Substitutions in an antibody Fv against a PepSY domain-containing protein

Target, a PepSY domain-containing protein from Pseudomonadota: MNWIVAATLAGLIAAGSATAARAEQPGADWMPAEQVKQKLMQSGYTQITDLKADDGRWEGEGVKNGKKMDFHADPKTGAITNEKLDD

Starting Fv: VH: EVQLVESGGGLVQPGGSLRLSCVASGFTFSKYVMNWVRQAPGKGLEWLSYIYAYGSGTYYADSVKGRFTISRDNAKNSMYLQMNSLRAEDTAVYYCVRMTAKYYGTLWNLVMDSWGQGTLVTVSS VL: DIVMTQSPLSLPVTPGEPASISCRSSQSLLFKDYNAVDWYLQKPGQSPQLLIYLNSNRASGVPDRFSGSGSGTDFTLKISRVEAEDVGVYYCMQVLTGYTFGQGTRLEIK

Predicted starting complex, target first:
């Protein structure tokens, strides 16, 4: 189970070999990524890619009902929001 | 041990109806997306429908859309397929199938990991 | 709908020799970083079992003589050295827009 692995260190590592732009990390009080994945699977997603923290919420891409989708999920409840076709 | 037991198959006339049942045990049924898949005698596999683990969402193959209805009763650990307007080409073994997630890096897909033994439906005059 | 076309439909093989099964989709199965094709084996008298998921990932317990490759619309399942227990019908299945199986390839020992 990899919800812990989805979290990345805050902050740019200094000088020389600096990493690319910072990735947003999930908050400590967020629903863990694994639980969000379960809610997505239970709600008709059959594939999910790149579930990540962004703009203070979970976001990702997947397939639901045979259609490519973009979605957000609420950081506390995992409720799926802003579903739209990914063309 | 995961067990999926289909029932309700039999002989039915063209234009008739039949209701298949699948009783599940050995796992928390309400947490899993479930499918019906069929295999005509001597032929390949054809996916028919899946039903969400939670809520009332369903998705159908075009070949059965409008004629077949998938449903579930989580209190009874059961899934159903109501088949109407049956045709000769619906003759097949019908499998109840559970899906589970397989992961690769940050992505996953649902795979058909557990299959029942099937129930035969014969549509014939 | 996406059509999956397998070849050959019948594949007699001498034990110990390699086997190769082709699967072509009518549309690209590439979505982001993965190809949305799975492979299943149905042994005689048994229900299907998963071999390969997302083109190239072996399912648990599948020997490393099985491998999947390809991209876009052309996919191949290879068995580097066929054994007697590999007999059965092999199906590719697209998993991008619903689920569609290929026609199956019957592998037999000759």
């Amino acid at each position: 189970m990899n919800w812990i692995v989805a979290a990345t260190l805050a902050g740019l590592i200094a000088a020389g070999s600096a990493t690319a732009a910072r990735a947003e990390q999930p908050g400590a009080d967020w629903m863990p990524a694994e639980q969000v994945k379960q809610k997505l699977m239970q709600s008709g997603y059959t594939q999910i890619t790149d579930l990540k923290a962004d703009d203070g919420r979970w976001e990702g891409e997947g397939v639901k009902n045979g259609k490519k989708m973009d979605f957000h999920a609420d950081p506390k409840t995992g409720a799926i929001t802003n579903e739209k076709l990914d063309d | 041990e995961v067990q999926l037991v289909e029932s309700g198959g039999g002989l039915v006339q063209p234009g008739g109806s039949l209701r298949l049942s699948c009783v599940a045990s050995g796992f928390t049924f309400s947490k899993y997306v479930m499918n019906w898949v069929r295999q005509a005698p001597g032929k390949g596999l054809e996916w028919l429908s899946y039903i969400y683990a939670y809520g009332s969402g369903t998705y159908y193959a075009d070949s059965v859309k409008g004629r077949f209805t998938i449903s579930r009763d989580n209190a009874k650990n059961s899934m159903y397929l109501q088949m109407n307007s049956l045709r000769a080409e619906d003759t097949a073994v019908y499998y109840c199938v559970r899906m589970t997630a397989k992961y690769y890096g940050t992505l996953w897909n649902l795979v058909m990991d557990s299959w029942g033994q099937g129930t035969l439906v014969t549509v014939s005059s | 709908d996406i059509v999956m076309t397998q070849s050959p439909l019948s594949l007699p093989v001498t034990p110990g020799e390699p086997a190769s099964i082709s699967c072509r989709s009518s549309q690209s199965l590439l979505f982001k970083d993965y190809n949305a094709v799975d492979w299943y084996l149905q042994k005689p008298g048994q229900s299907p079992q998963l071999l390969i998921y997302l083109n190239s990932n072996r399912a648990s317990g599948v020997p490393d003589r099985f491998s999947g490759s390809g991209s876009g619309t052309d996919f191949t399942l290879k068995i580097s050295r066929v054994e007697a227990e590999d007999v059965g019908v092999y199906y590719c299945m697209q998993v991008l827009t619903g689920y569609t199986f290929g026609q199956g390839t019957r592998l037999e020992i000759k």

The target site spans a helical stretch (E34 to S43), a loop at G44, a strand (T46 to T49) and a hairpin (E61 to K68). CDR-H3 lies along the first strand and against the helix, CDR-H2 meets the helix end and the hairpin turn, and VL reaches the strands. Binder residues carry VH or VL, all others are the target's, and numbering is sequential along each chain. All structures and binding effects here are computed, not measured.

Design 1. Of the running best and the VH T106K, VL G98S variant, the better predicted binder is the running best, by far. VH T106 originally grazes target I48, T49 and D50, and VL G98 brushes G66. The variant has no reliable pose. Both substitutions add bulk at the interface edge, but their effects cannot be separated.

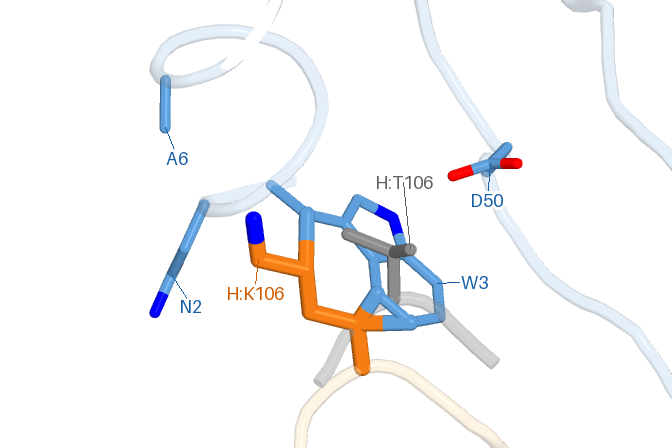
VH T106K near target N2, W3, A6 and D50, with the old side chain gray, the new one orange and target residues blue. The close-ups each come from a single predicted structure, whose polar contacts are dashed; the text counts only contacts that most of the models share.

Design 2. With VH Y59F and VL Y34E, predicted affinity worsens sharply. VH Y59 rests on the target's N65–G66 turn and VL Y34 on Q47, while the variant's placement is uncertain. Phenylalanine lacks the hydroxyl, and glutamate replaces a ring with a charge; either could matter.

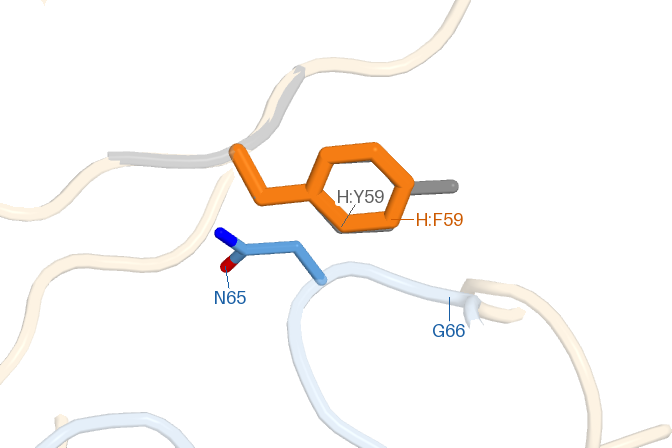
VH Y59F with target N65 and G66, overlaid on the earlier pose.

Design 3. Carrying VH Y50F and VH Y59D, the binder is greatly impaired in predicted binding. VH Y50 hydrogen-bonds to the backbone of target G44 and N65 and leans on T46. Phenylalanine cannot make those bonds, and aspartate removes the VH Y59 ring from the turn. Both losses are plausible causes, though no dependable pose shows them.

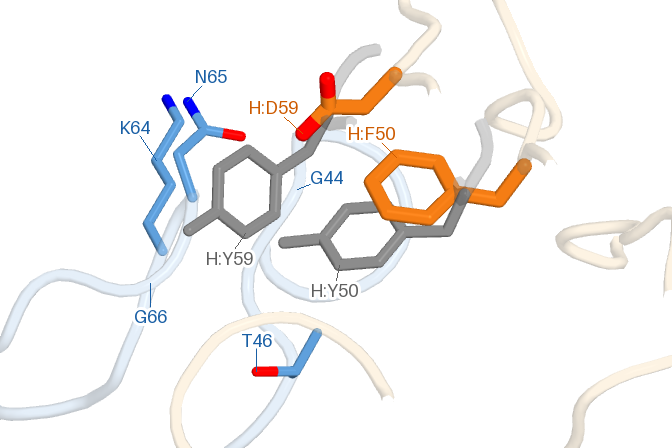
VH Y50F and Y59D with target G44, T46, K64, N65 and G66.

Design 4. The VL L96Y change is predicted to hurt badly. This CDR-L3 leucine lies against target K68, whose long side chain offers a nonpolar surface. The tyrosine variant cannot be placed confidently; its larger, rigid ring may not fit there.

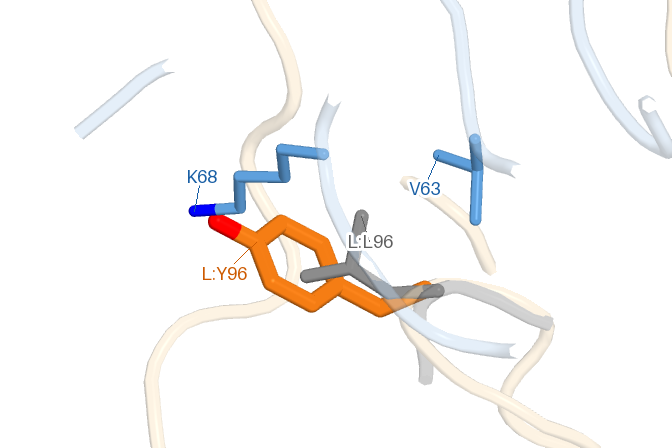
VL L96Y with target V63 and K68, overlaid on the earlier pose.

Design 5. Between the VH Y52R, VL Y34F variant and the running best, the prediction strongly favors the running best. VH Y52 covers target S43, G44, K64 and N65 and hydrogen-bonds to N65. Arginine would put a positive charge near K64, while VL Y34 loses its hydroxyl beside Q47. No settled pose distinguishes these possibilities.

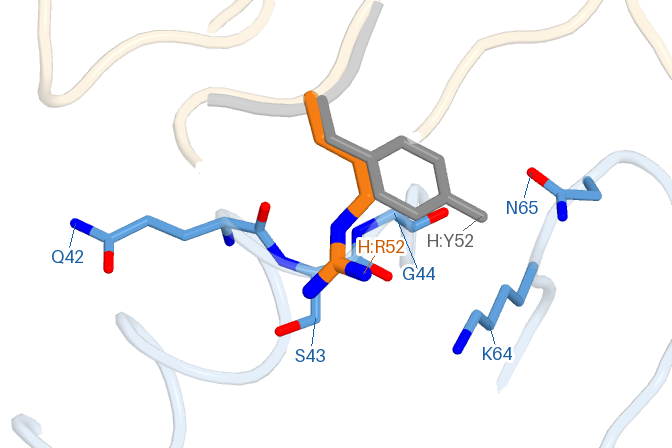
VH Y52R with target Q42, S43, G44, K64 and N65, overlaid on the earlier pose.

Design 6. With VH T106M alone, predicted affinity worsens. The threonine's light contact with target I48 to D50 gives way to an uncertain pose. Together with the lysine in design 1, this suggests that a long side chain suits the position less than a short, polar one.

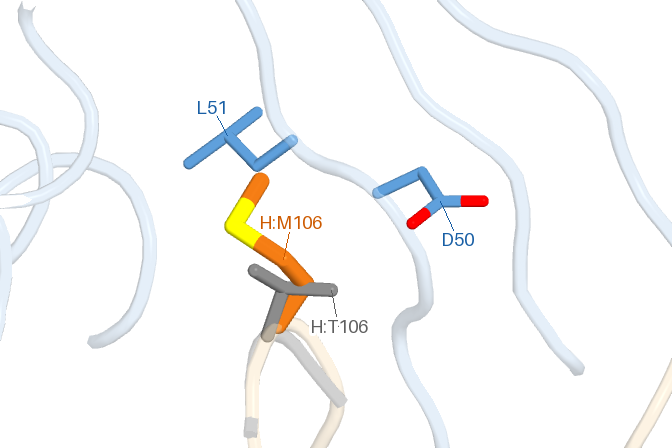
VH T106M with target D50 and L51, overlaid on the earlier pose.

Design 7. Carrying VH N109D and VH L110V, the binder is much weaker in modelled binding. VH N109 sits against target Q47, while VH L110 touches M41 and T46 and pairs with the T46 backbone. The variant has no trustworthy pose. A new charge or a beta-branched side chain could disturb this close-fitting stretch of CDR-H3.

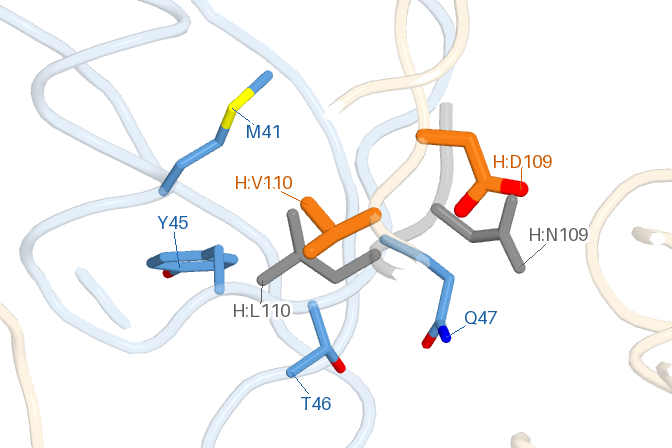
VH N109D and L110V with target M41, Y45, T46 and Q47, overlaid on the earlier pose.

Design 8. The VL Y99K change seems, by prediction, to hurt greatly. The tyrosine only skims target T46, yet the lysine variant has no reliable placement. That contact explains little; the ring may instead support the neighboring binder loops.

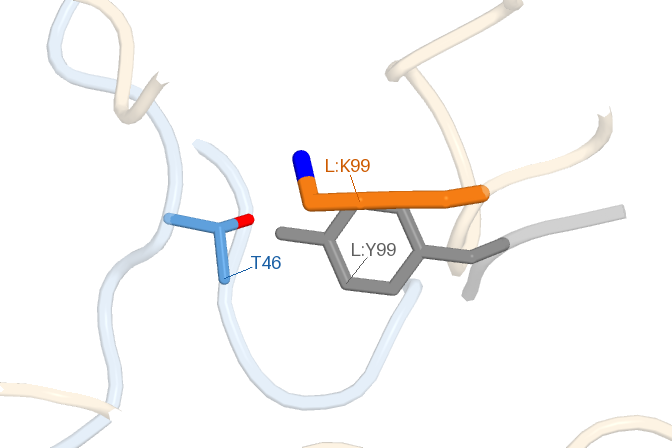
VL Y99K with target T46.

Design 9. Of the running best and the VH Y52L, VH L110Y variant, the better predicted binder is the running best, by a wide margin. Leucine cannot reproduce the VH Y52 hydrogen bond to target N65, and tyrosine adds bulk where VH L110 meets M41 and T46. The pose is unresolved, and either substitution could be responsible.

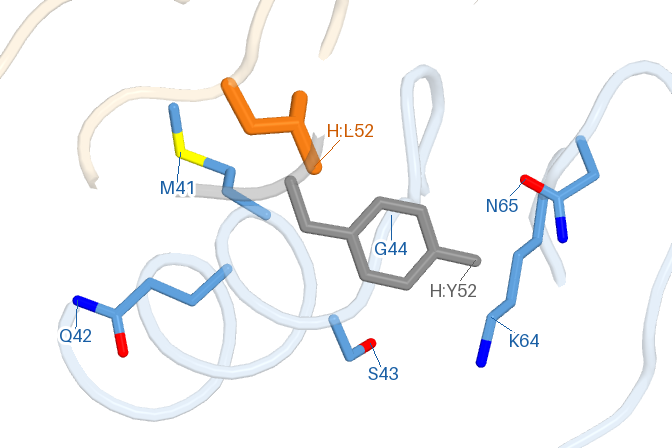
VH Y52L with target M41, Q42, S43, G44, K64 and N65.

Design 10. With VL V95F and VL L96V, predicted affinity falls steeply. VL V95 hydrogen-bonds to target Q47 through its backbone, and VL L96 lies on K68. No dependable pose emerges. Phenylalanine may crowd the loop, and valine may fall short of the lysine.

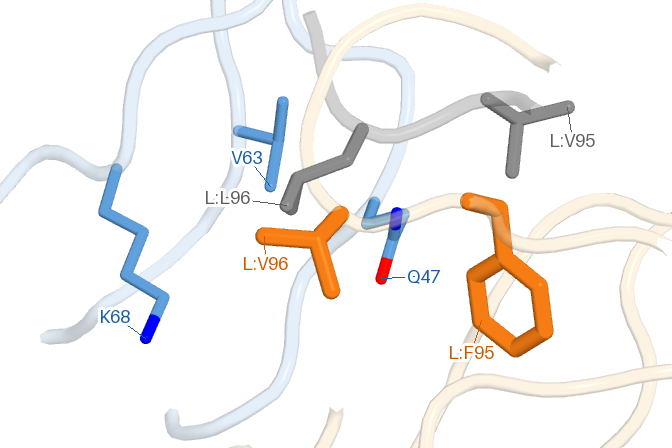
VL V95F and L96V with target Q47, V63 and K68.

Design 11. Carrying VL T97A, the binder is improved in predicted binding. Threonine and alanine both make only glancing contact with target G66, so the contacts do not explain the gain. A smaller side chain may let CDR-L3 settle more easily. This design becomes the running best.

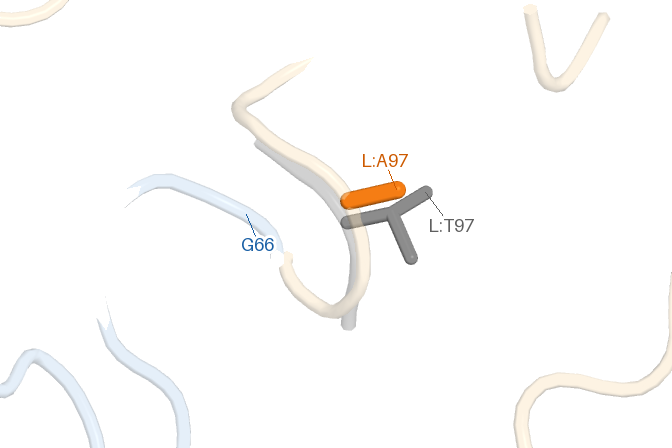
VL T97A with target G66.

Design 12. The VH Y54N and VH L110S changes together are predicted to help. VH N54 gives up the tyrosine's packing and backbone bond with target Q42. VH S110 loses the leucine's contact with M41, but keeps the backbone pairing with T46 and adds a side-chain hydrogen bond to that backbone. Elsewhere, VH W108 gains contact with Q38, VL F31 with T49 and VL Y99 with T46. At N65, VH Y52 loses its packing and VH Y59 a hydrogen bond. The serine's new bond is a plausible source of the gain, but neither substitution is tested alone. Both join VL T97A in the running best.

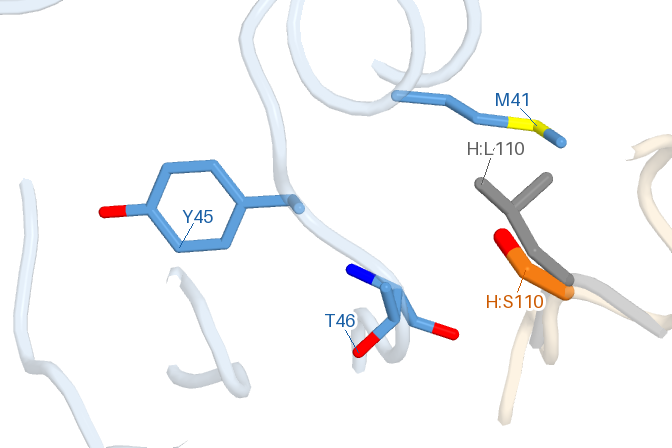
VH L110S with target M41, Y45 and T46.

Design 13. Between the VH Y52H, VH G57S variant and the running best, the running best is predicted to bind far better. Histidine may be too short to reproduce the tyrosine's bond to target N65. VH G57 has no lasting target contact, but serine could alter the CDR-H2 turn. The variant's pose is uncertain, leaving both explanations open.

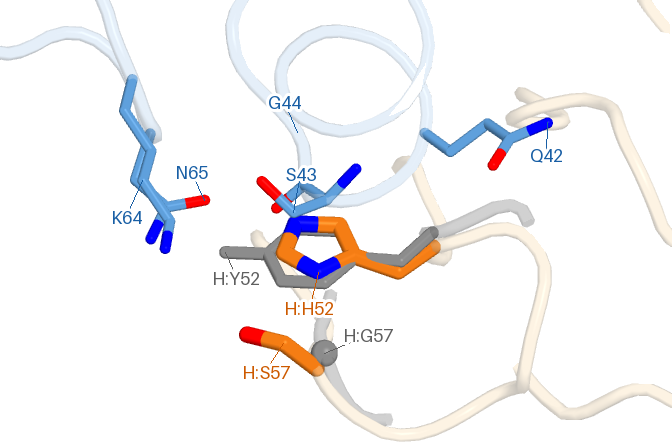
VH Y52H and G57S with target Q42, S43, G44, K64 and N65.

Design 14. With VL G98P, predicted affinity worsens greatly. Proline brushes target G66 just as glycine does, but VH A101 loses its contact with M41. Proline restricts the backbone, so the loop may need glycine's flexibility, a reading consistent with the serine in design 1.

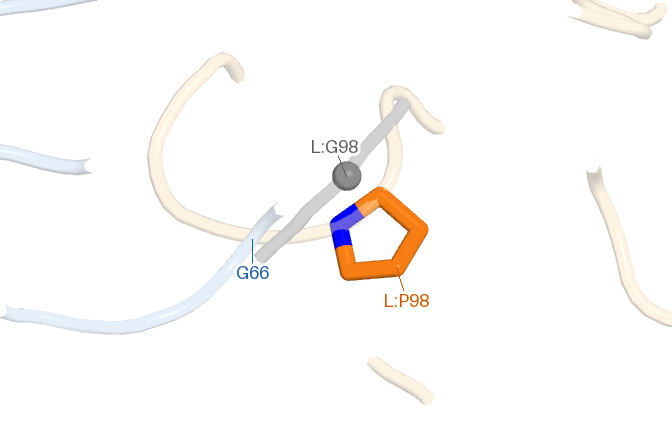
VL G98P with target G66.

Design 15. Carrying VH Y50R, the binder is severely impaired in predicted binding. The tyrosine's contact with target T46 and bonds to the G44 and N65 backbone give way to an unreliable pose. Arginine can donate hydrogen bonds but has a different shape and charge. With design 3, this suggests the site wants a hydroxyl held in place by a ring.

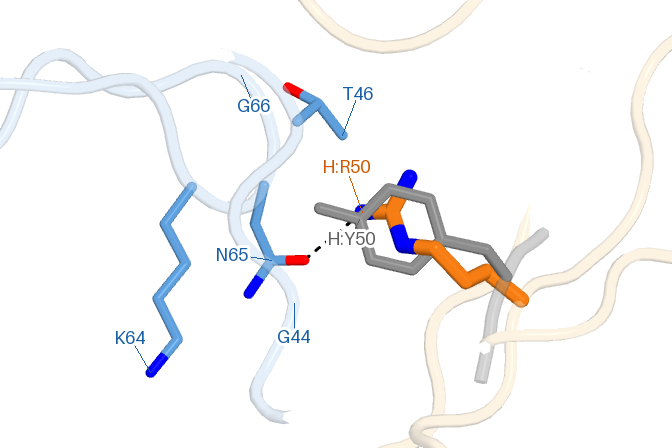
VH Y50R with target G44, T46, K64, N65 and G66.

Design 16. The VH T58V and VH S110Y changes are predicted to hurt substantially. VH T58 only skirts target N65, whereas VH S110 hydrogen-bonds to the T46 backbone. The variant cannot be placed with confidence. As in design 9, tyrosine may be too large beside the strand, although both designs carry a second substitution.

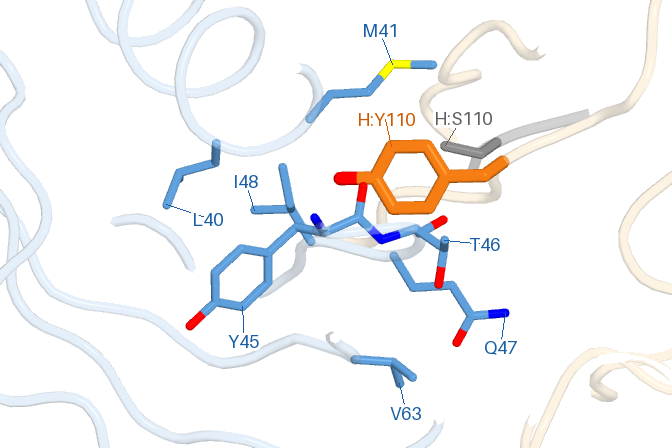
VH S110Y with target L40, M41, Y45, T46, Q47, I48 and V63, overlaid on the earlier pose.

Design 17. Of the running best and the VL A36L, VL V95T variant, the better predicted binder is the variant. VL L36 presses against target Q47, which alanine only grazes, while VL T95 loses the valine's backbone bond to Q47 and keeps a faint contact. VH L107 also gains contact with Q47, VH Y59 bonds to the N65 backbone and VH Y103 to E34, and VL Y99 loses its packing against T46. Fuller enclosure of Q47 may explain the gain, though neither substitution is isolated. Both are kept.

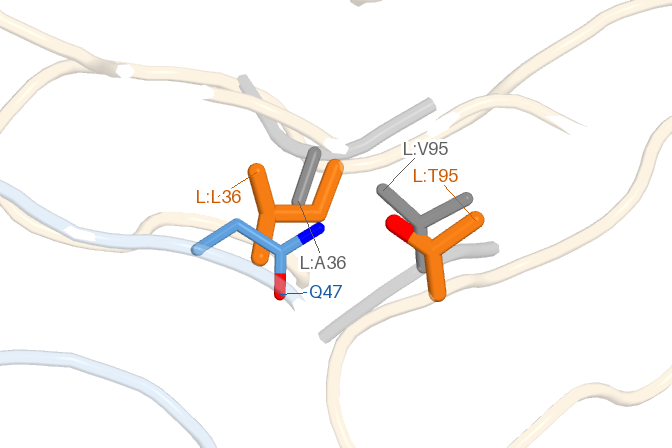
VL A36L and V95T with target Q47.

Design 17 is the best overall, with a confidently modelled interface and far better predicted binding than the start. It carries VH Y54N and L110S, and VL A36L, V95T and T97A.

Final Fv: VH: EVQLVESGGGLVQPGGSLRLSCVASGFTFSKYVMNWVRQAPGKGLEWLSYIYANGSGTYYADSVKGRFTISRDNAKNSMYLQMNSLRAEDTAVYYCVRMTAKYYGTLWNSVMDSWGQGTLVTVSS VL: DIVMTQSPLSLPVTPGEPASISCRSSQSLLFKDYNLVDWYLQKPGQSPQLLIYLNSNRASGVPDRFSGSGSGTDFTLKISRVEAEDVGVYYCMQTLAGYTFGQGTRLEIK

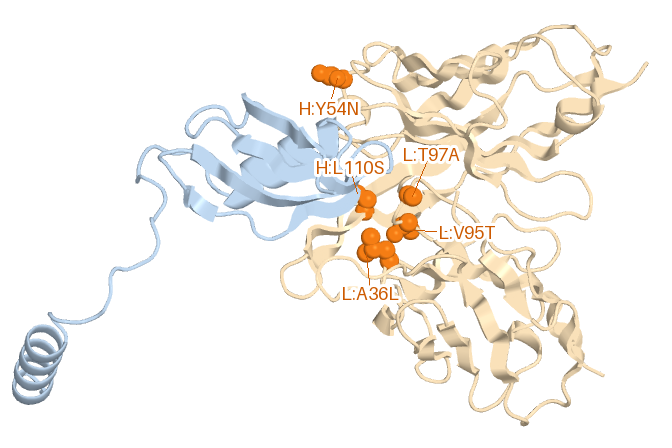
The final complex, with the target pale blue, the binder pale orange and side chains that differ from the start as orange spheres.

The predictions favor a binder that follows the target's T46 to T49 strand with hydrogen bonds. VH W108 and S110 pair with the backbone of I48 and T46, while the short polar side chains of VH T106, N109 and S110 bond along the same strand. Target Q47 is flanked by leucines at VH 107 and VL 36. The VH W108 ring covers the helix from E34 to M41, and VH Y103 bonds to E34, though neither position is varied here.

Around target G44 and N65, the predictions favor tyrosines at VH 50, 52 and 59, with the clearest evidence at VH 50. On the hairpin, VL F31 and L96 supply nonpolar contact with K68, and VL K32 forms salt bridges with D50 and E61. In CDR-L3, alanine is favored at VL 97, glycine at VL 98 and tyrosine at VL 99. The things to avoid are long side chains at VH 106, an aromatic ring at VL 96 and probably at VH 110, proline at VL 98, and positive charges in place of VH Y50 or VL Y99.